# Side-chain replacements in a minibinder for an adhesin regulatory protein

The target was an adhesin biosynthesis transcription regulatory family protein from Enterobacteriaceae.

Target sequence: MGNIEPAGNGYKDVFFIPGEMVPGRVNIKYLRLLLLICNVNNPRVCKAMEDVLVYGKSRKQACLDNGITQGYFSMRYQKLQFISQTIMKMYKYITP

Starting binder: SELERLIRDAKRFLRIFQNAQARFEELSGMPLTGAEREEYNFLLKFKDDIADAIEFLKRLIRHLEEAAQ

Modelled complex:
């Protein structure tokens, strides 16, 4: 199954779709880019973030499944959210 | 200003992705440990996405800098 193109204007980059970090609704490719920006290289942390943000698993369950603490998860999550909001602000300067 | 800060941030993100590309190339040319193998497999899976992000960020930075003029 291929990727569905967004209905956005002015940009044809279907890969880089900034948005609010809503559990279960984040594009996997976008999340992977955010993780790289935030220097999150630990595979267990990356998988926990995917579990929550892409697949909608509860934070508690994702942390248990991947062997990380919820405190560590929360710290990384806050950084991802901040970076995503920063990217959204950049988009405002290049979209009407 | 917010725009100047956003330009600095966008340039920092660009460098991060360019470093990821360089790291992928470095790992491609060496024997890999278990951890390095995992890192390589992650970067390989998304190398095209990283390349696309680099091109997007170059365009984004150009637009942001034009907005600052």
């Amino acid at each position: 199954m291929g990727n569905i193109e967004p209905a956005g204007n002015g940009y044809k980059d279907v890969f880089f779709i900034p948005g609010e970090m809503v559990p279960g609704r984040v594009n996997i490719k976008y999340l992977r880019l955010l993780l790289l920006i935030c220097n999150v290289n630990n595979p267990r942390v990356c998988k926990a973030m995917e579990d929550v943000l892409v697949y909608g698993k509860s934070r508690k369950q994702a942390c248990l499944d991947n062997g990380i603490t919820q405190g560590y998860f929360s710290m990384r999550y806050q950084k991802l959210q901040f970076i995503s909001q920063t990217i959204m602000k950049m988009y405002k300067y290049i979209t009407p | 200003s917010e725009l100047e800060r956003l330009i600095r941030d966008a340039k920092r993100f660009l460098r991060i992705f360019q470093n990821a590309q360089a790291r992928f190339e470095e790992l491609s040319g060496m024997p890999l440990t278990g951890a390095e193998r995992e890192e390589y497999n992650f970067l390989l899976k998304f190398k095209d996405d990283i390349a696309d992000a680099i091109e997007f960020l170059k365009r984004l930075i150009r637009h942001l800098e034009e907005a600052a003029q």

Nothing was measured experimentally; all structures and binding outcomes were computed predictions.

## Step 1: L6F

The L6F variant was predicted to bind less strongly than the starting design, which remained the working design. In binder helix 1, Leu6 lay against target Lys89, Met90 and Tyr93. The larger ring also reached target Thr86, but the binder shifted and its Phe13 left Met90, possibly explaining the loss.

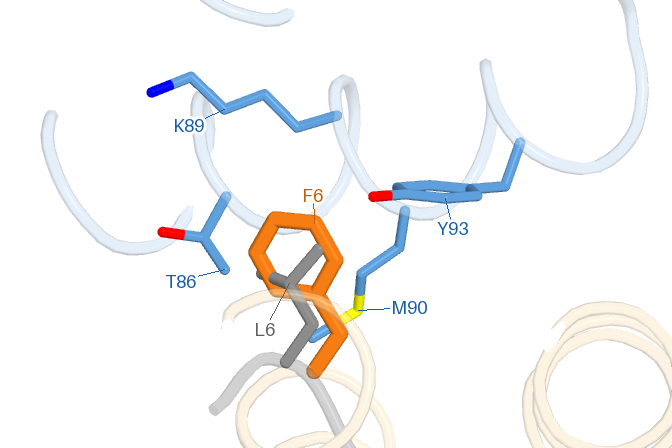
L6F beside target Thr86, Lys89, Met90 and Tyr93, with the old side chain gray, the new one orange and target residues blue. Each close-up shows one of several predicted models, with close polar atoms joined by dashes; some don't hold up in repeat predictions, and the text doesn't count them.

## Step 2: E2F+I50H

For E2F+I50H, the modelled interface bound far worse. Binder Glu2 had hydrogen-bonded to target Tyr93, and Ile50, in binder helix 2, had touched target Leu36. The variant could not be placed reliably; removing the hydrogen-bonding group or putting polar histidine against leucine might have been responsible.

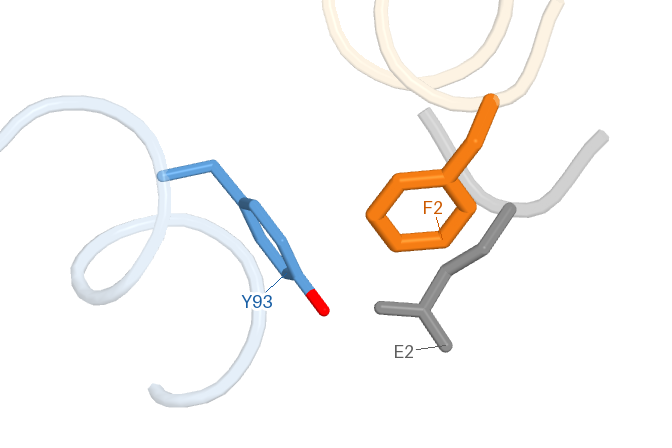
E2F beside target Tyr93.

## Step 3: L3Y+F56I

In silico, L3Y+F56I lowered affinity sharply. Binder Leu3 had rested on target Tyr93, and binder Phe56 on the aromatic target residues Tyr11, Phe16 and Tyr91. No dependable complex emerged, and neither replacement could be blamed alone.

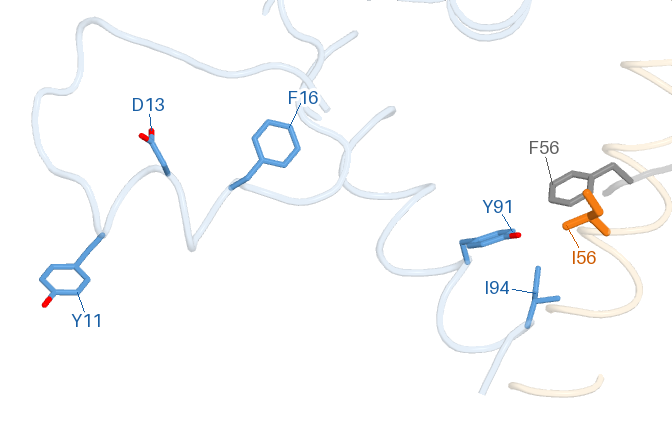
F56I with target Tyr11, Phe16 and Tyr91.

## Step 4: F56M+L64V

Of the working design and F56M+L64V, the better predicted binder was by far the working design. The pair removed the ring at binder position 56 and shortened Leu64, which had met target Met90 and Tyr93. Poorer hydrophobic coverage was a plausible cause, but the variant's placement was uncertain.

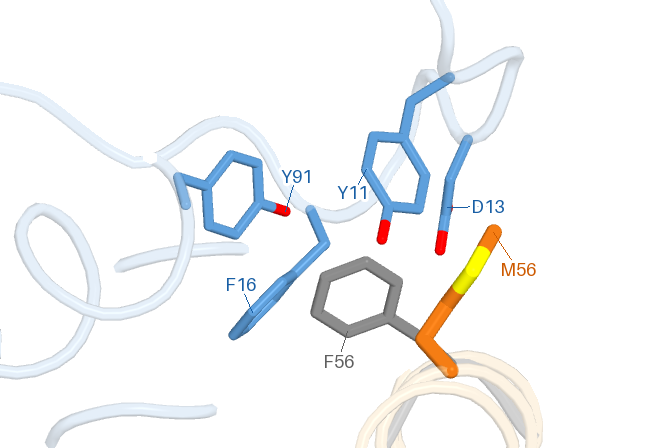
F56M, overlaid on the earlier design's pose, near target Tyr11, Phe16 and Tyr91.

## Step 5: F17Y

The F17Y variant seemed, by prediction, to bind about as strongly as the working design and was not kept. Like phenylalanine, tyrosine in binder helix 1 covered target Leu33, Leu36 and Ile37. Its hydroxyl added a hydrogen bond to the Leu33 backbone, perhaps only repaying the cost of leaving water.

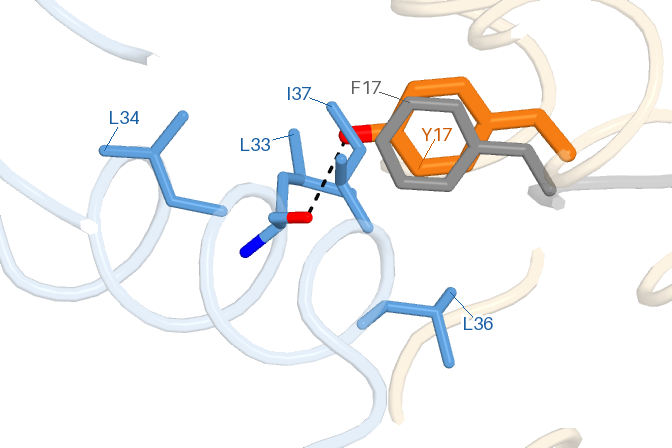
F17Y against target Leu33, Leu36 and Ile37.

## Step 6: L6F+L57F

For L6F+L57F, the computed interface bound better, and this variant became the working design. Binder Phe6 again reached target Thr86. In binder helix 2, Leu57 had lacked a consistent partner, whereas Phe57 reached hydrophobic target Ile87. Because L6F alone had fared worse, the gain appeared to depend on Phe57, by itself or together with Phe6.

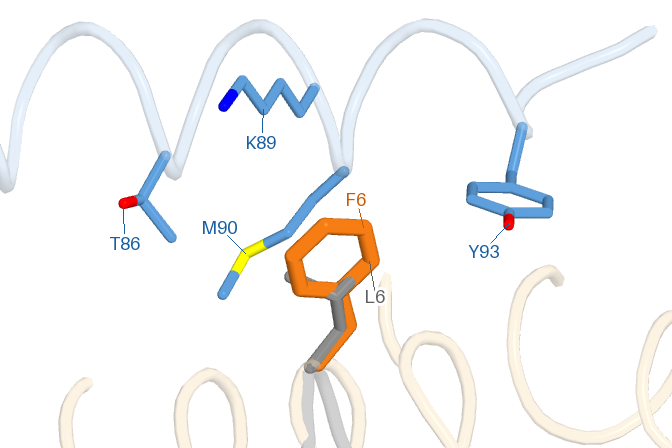
L6F with target Thr86, Lys89, Met90 and Tyr93.

## Step 7: F6E+L60M

In silico, F6E+L60M reduced affinity. Binder Glu6 kept target Met90 but gave up Thr86, Lys89 and Tyr93. Binder Met60 preserved the leucine's contacts with target Met90 and Ile94 and added Tyr91. A carboxylate probably suited the nonpolar surface poorly, although its effect was not isolated.

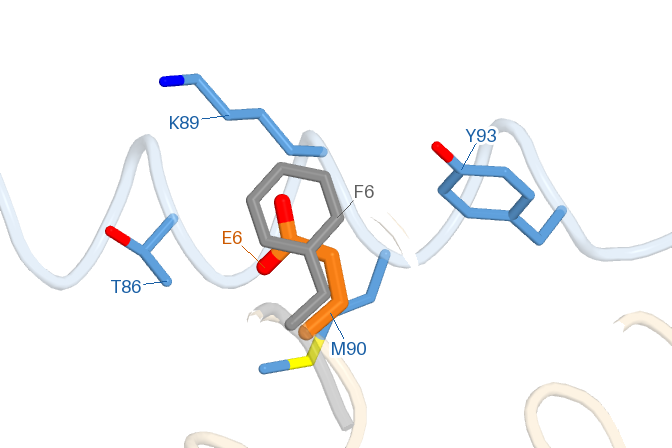
F6E near target Thr86, Lys89, Met90 and Tyr93.

## Step 8: A10R+F46L

Between the working design and A10R+F46L, prediction heavily favored the working design. Binder Ala10 had sat against target Met90, and binder Phe46 against target Lys29 and Arg32. Bulky, charged arginine may not have fitted the alanine's space, but no trustworthy structure was available to check this.

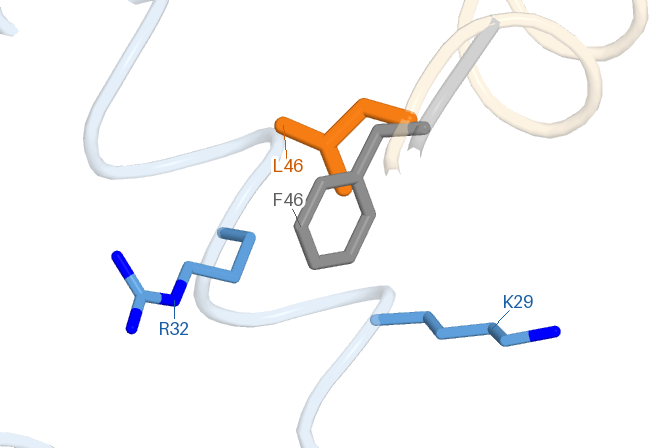
F46L, overlaid on the earlier design's pose, beside target Lys29 and Arg32.

## Step 9: D52S

The D52S variant was expected to bind about as strongly as the working design, which was retained. In binder helix 2, Asp52 had contacted target Val14, while the smaller serine only grazed Val14 and neighboring Phe15. The salt bridge from binder Asp49 to target Lys29 also disappeared, suggesting that neither interaction contributed much.

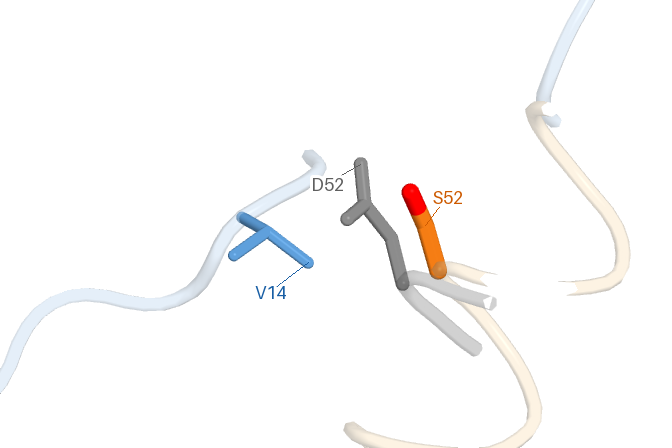
D52S beside target Val14.

## Step 10: F56Q

For F56Q, the modelled interface bound much the same, and Phe56 stayed. This binder ring now lay against target Phe15, Ile17 and Tyr91; glutamine kept only Phe15. New contacts, including binder Ala53 with target Leu33, may have compensated. This tolerance suggested that losing the ring did not by itself explain steps 3 and 4.

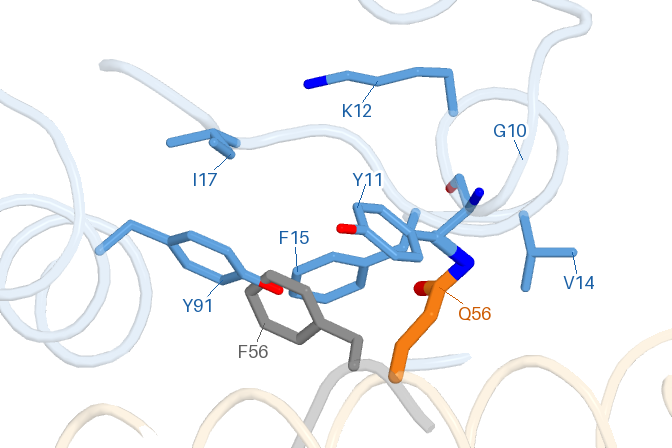
F56Q with target Phe15, Ile17 and Tyr91.

## Step 11: F6M+I16L

In silico, F6M+I16L weakened binding. Binder Met6 lost the ring's contact with target Thr86, and binder Leu16 touched target Ile37 but, unlike isoleucine, missed Leu36. Both helix 1 replacements were hydrophobic, so shape was the likelier problem at one or both sites.

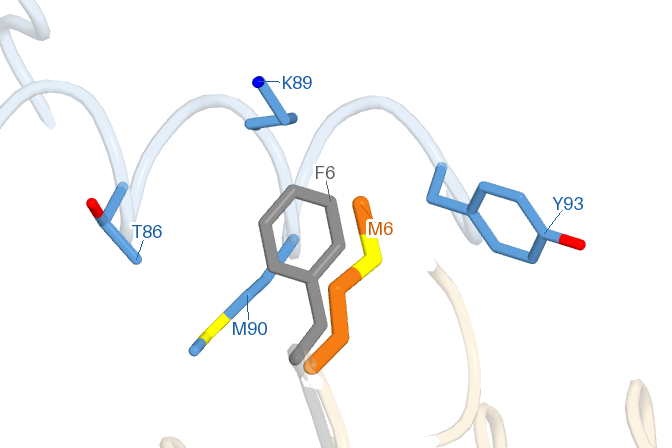
F6M beside target Thr86, Lys89, Met90 and Tyr93.

## Step 12: F6V+L64M

Of the working design and F6V+L64M, the former was much the better predicted binder. The short valine at binder position 6 retained target Lys89 and Met90 but missed Thr86 and Tyr93. Binder Met64 kept Tyr93 and added Met90. Reduced coverage at position 6 was a possible cause, though the replacements were not separated.

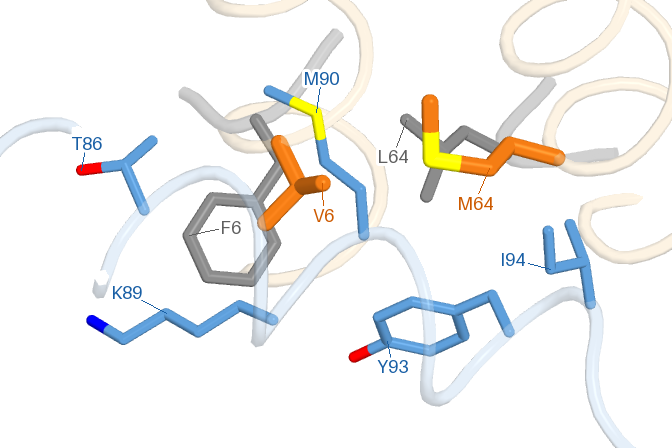
F6V+L64M with target Thr86, Lys89, Met90, Tyr93 and Ile94.

## Step 13: D49G

The D49G variant appeared in the model to bind about as strongly as the working design and was not adopted. Binder Asp49 had touched target Lys29 and Leu33, forming a salt bridge with the lysine; glycine merely brushed Leu33. The charge pair again seemed dispensable, as salt bridges often are when water competes.

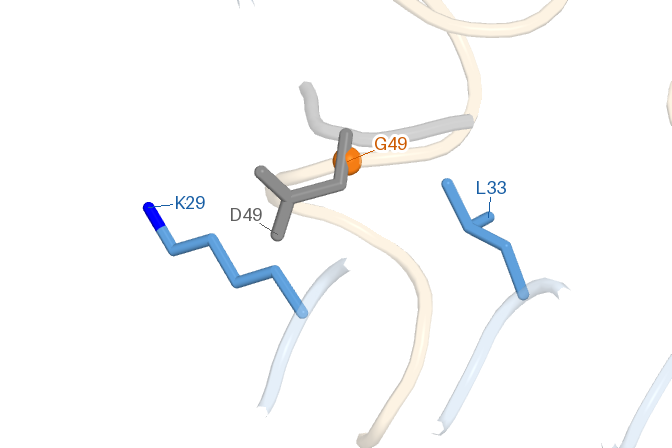
D49G near target Lys29 and Leu33.

## Step 14: L60H+H63S

For L60H+H63S, the computed interface bound far worse. Late in binder helix 2, Leu60 had covered target Met90 and Ile94, and binder His63 had also met Ile94. The variant's binding geometry was unresolved, but a polar ring at position 60 and a small serine at 63 plausibly matched this nonpolar patch poorly.

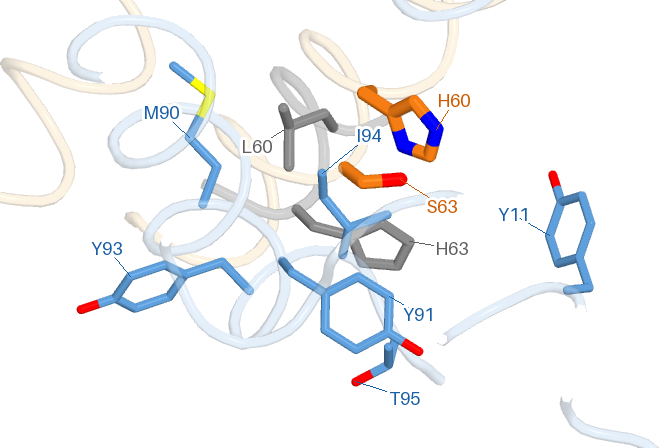
L60H+H63S with target Met90, Tyr91, Tyr93 and Ile94.

## Step 15: F13M

In silico, F13M left affinity essentially unchanged, and Phe13 was retained. In the middle of binder helix 1, both side chains contacted target Ile37, Ile83 and Ile87. This aliphatic cluster apparently accepted hydrophobic bulk with or without a ring.

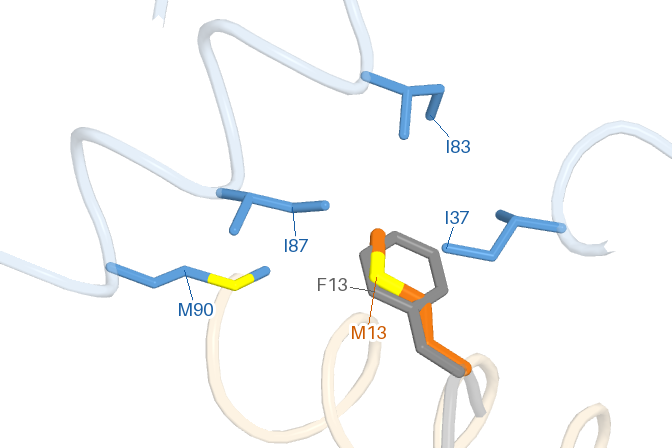
F13M among target Ile37, Ile83, Ile87 and Met90.

## Step 16: F46A

Of the working design and F46A, the better predicted binder was the variant, which was carried forward. Binder Phe46 had leaned on target Lys29 and Arg32; alanine kept only Arg32. Along the same helix, binder Phe42, Lys45 and Ala53 gained contacts with target Leu35, Arg32 and Leu33, respectively, while binder Asp49 lost its salt bridge. Removing the ring may have let helix 2 settle more snugly.

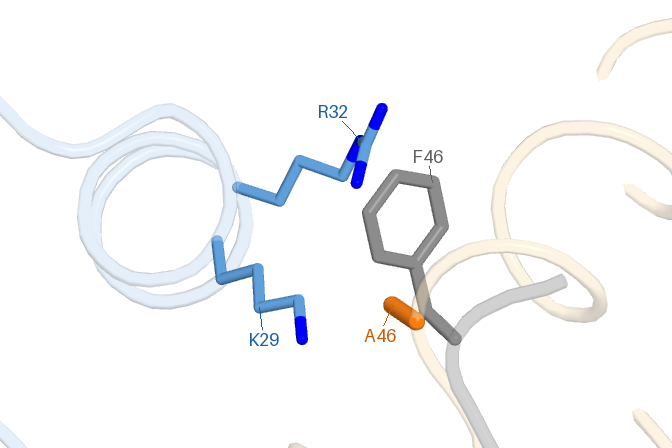
F46A beside target Lys29 and Arg32.

## Step 17: F17V

The F17V variant was predicted to bind far less strongly than the working design. Binder Phe17 had spanned target Leu33, Leu36 and Ile37, whereas valine scarcely reached the leucines and lost Ile37. Since tyrosine had been tolerated, this site probably needed a large side chain's reach.

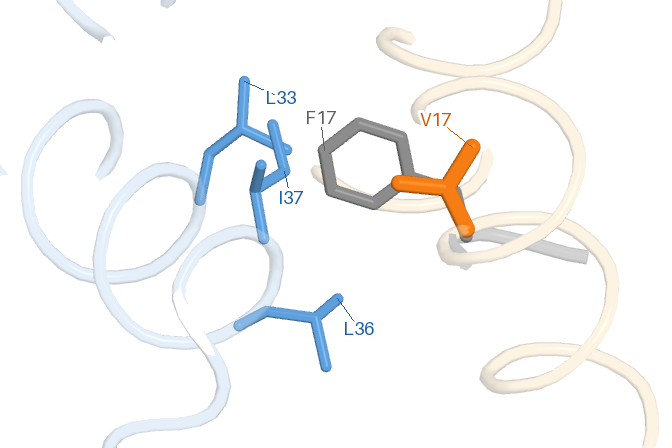
F17V with target Leu33, Leu36 and Ile37.

## L6F+F46A+L57F

The best design overall carried L6F+F46A+L57F. Its interface was modelled with confidence, and it was predicted to bind far better than the starting design.

Final binder: SELERFIRDAKRFLRIFQNAQARFEELSGMPLTGAEREEYNFLLKAKDDIADAIEFFKRLIRHLEEAAQ

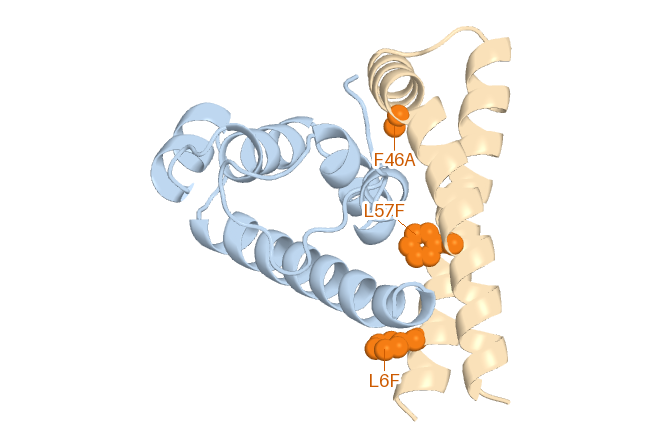
The final complex, with the target pale blue, the binder pale orange and the side chains of L6F+F46A+L57F as orange spheres.

The predictions favored a broad hydrophobic face across both binder helices. On helix 1, this meant a large ring at position 17, phenylalanine or tyrosine, over target Leu33, Leu36 and Ile37, and phenylalanine or methionine at 13 against the target's isoleucine cluster. Leucine or phenylalanine suited position 6, although phenylalanine showed no advantage alone. On helix 2, they favored Phe57 reaching target Ile87, a small residue at 46 beside target Arg32, and retention of binder Leu60 and His63 against target Ile94. Binder positions 49, 52 and 56 each tolerated a very different side chain, and an added hydrogen bond at 17 brought no predicted gain.

The clearest things to avoid were a short side chain at binder position 17 and a bulky ring at 46. With less certainty, because the evidence came from paired replacements, the predictions also disfavored short or charged residues at 6, arginine at 10, and histidine at 50 or 60.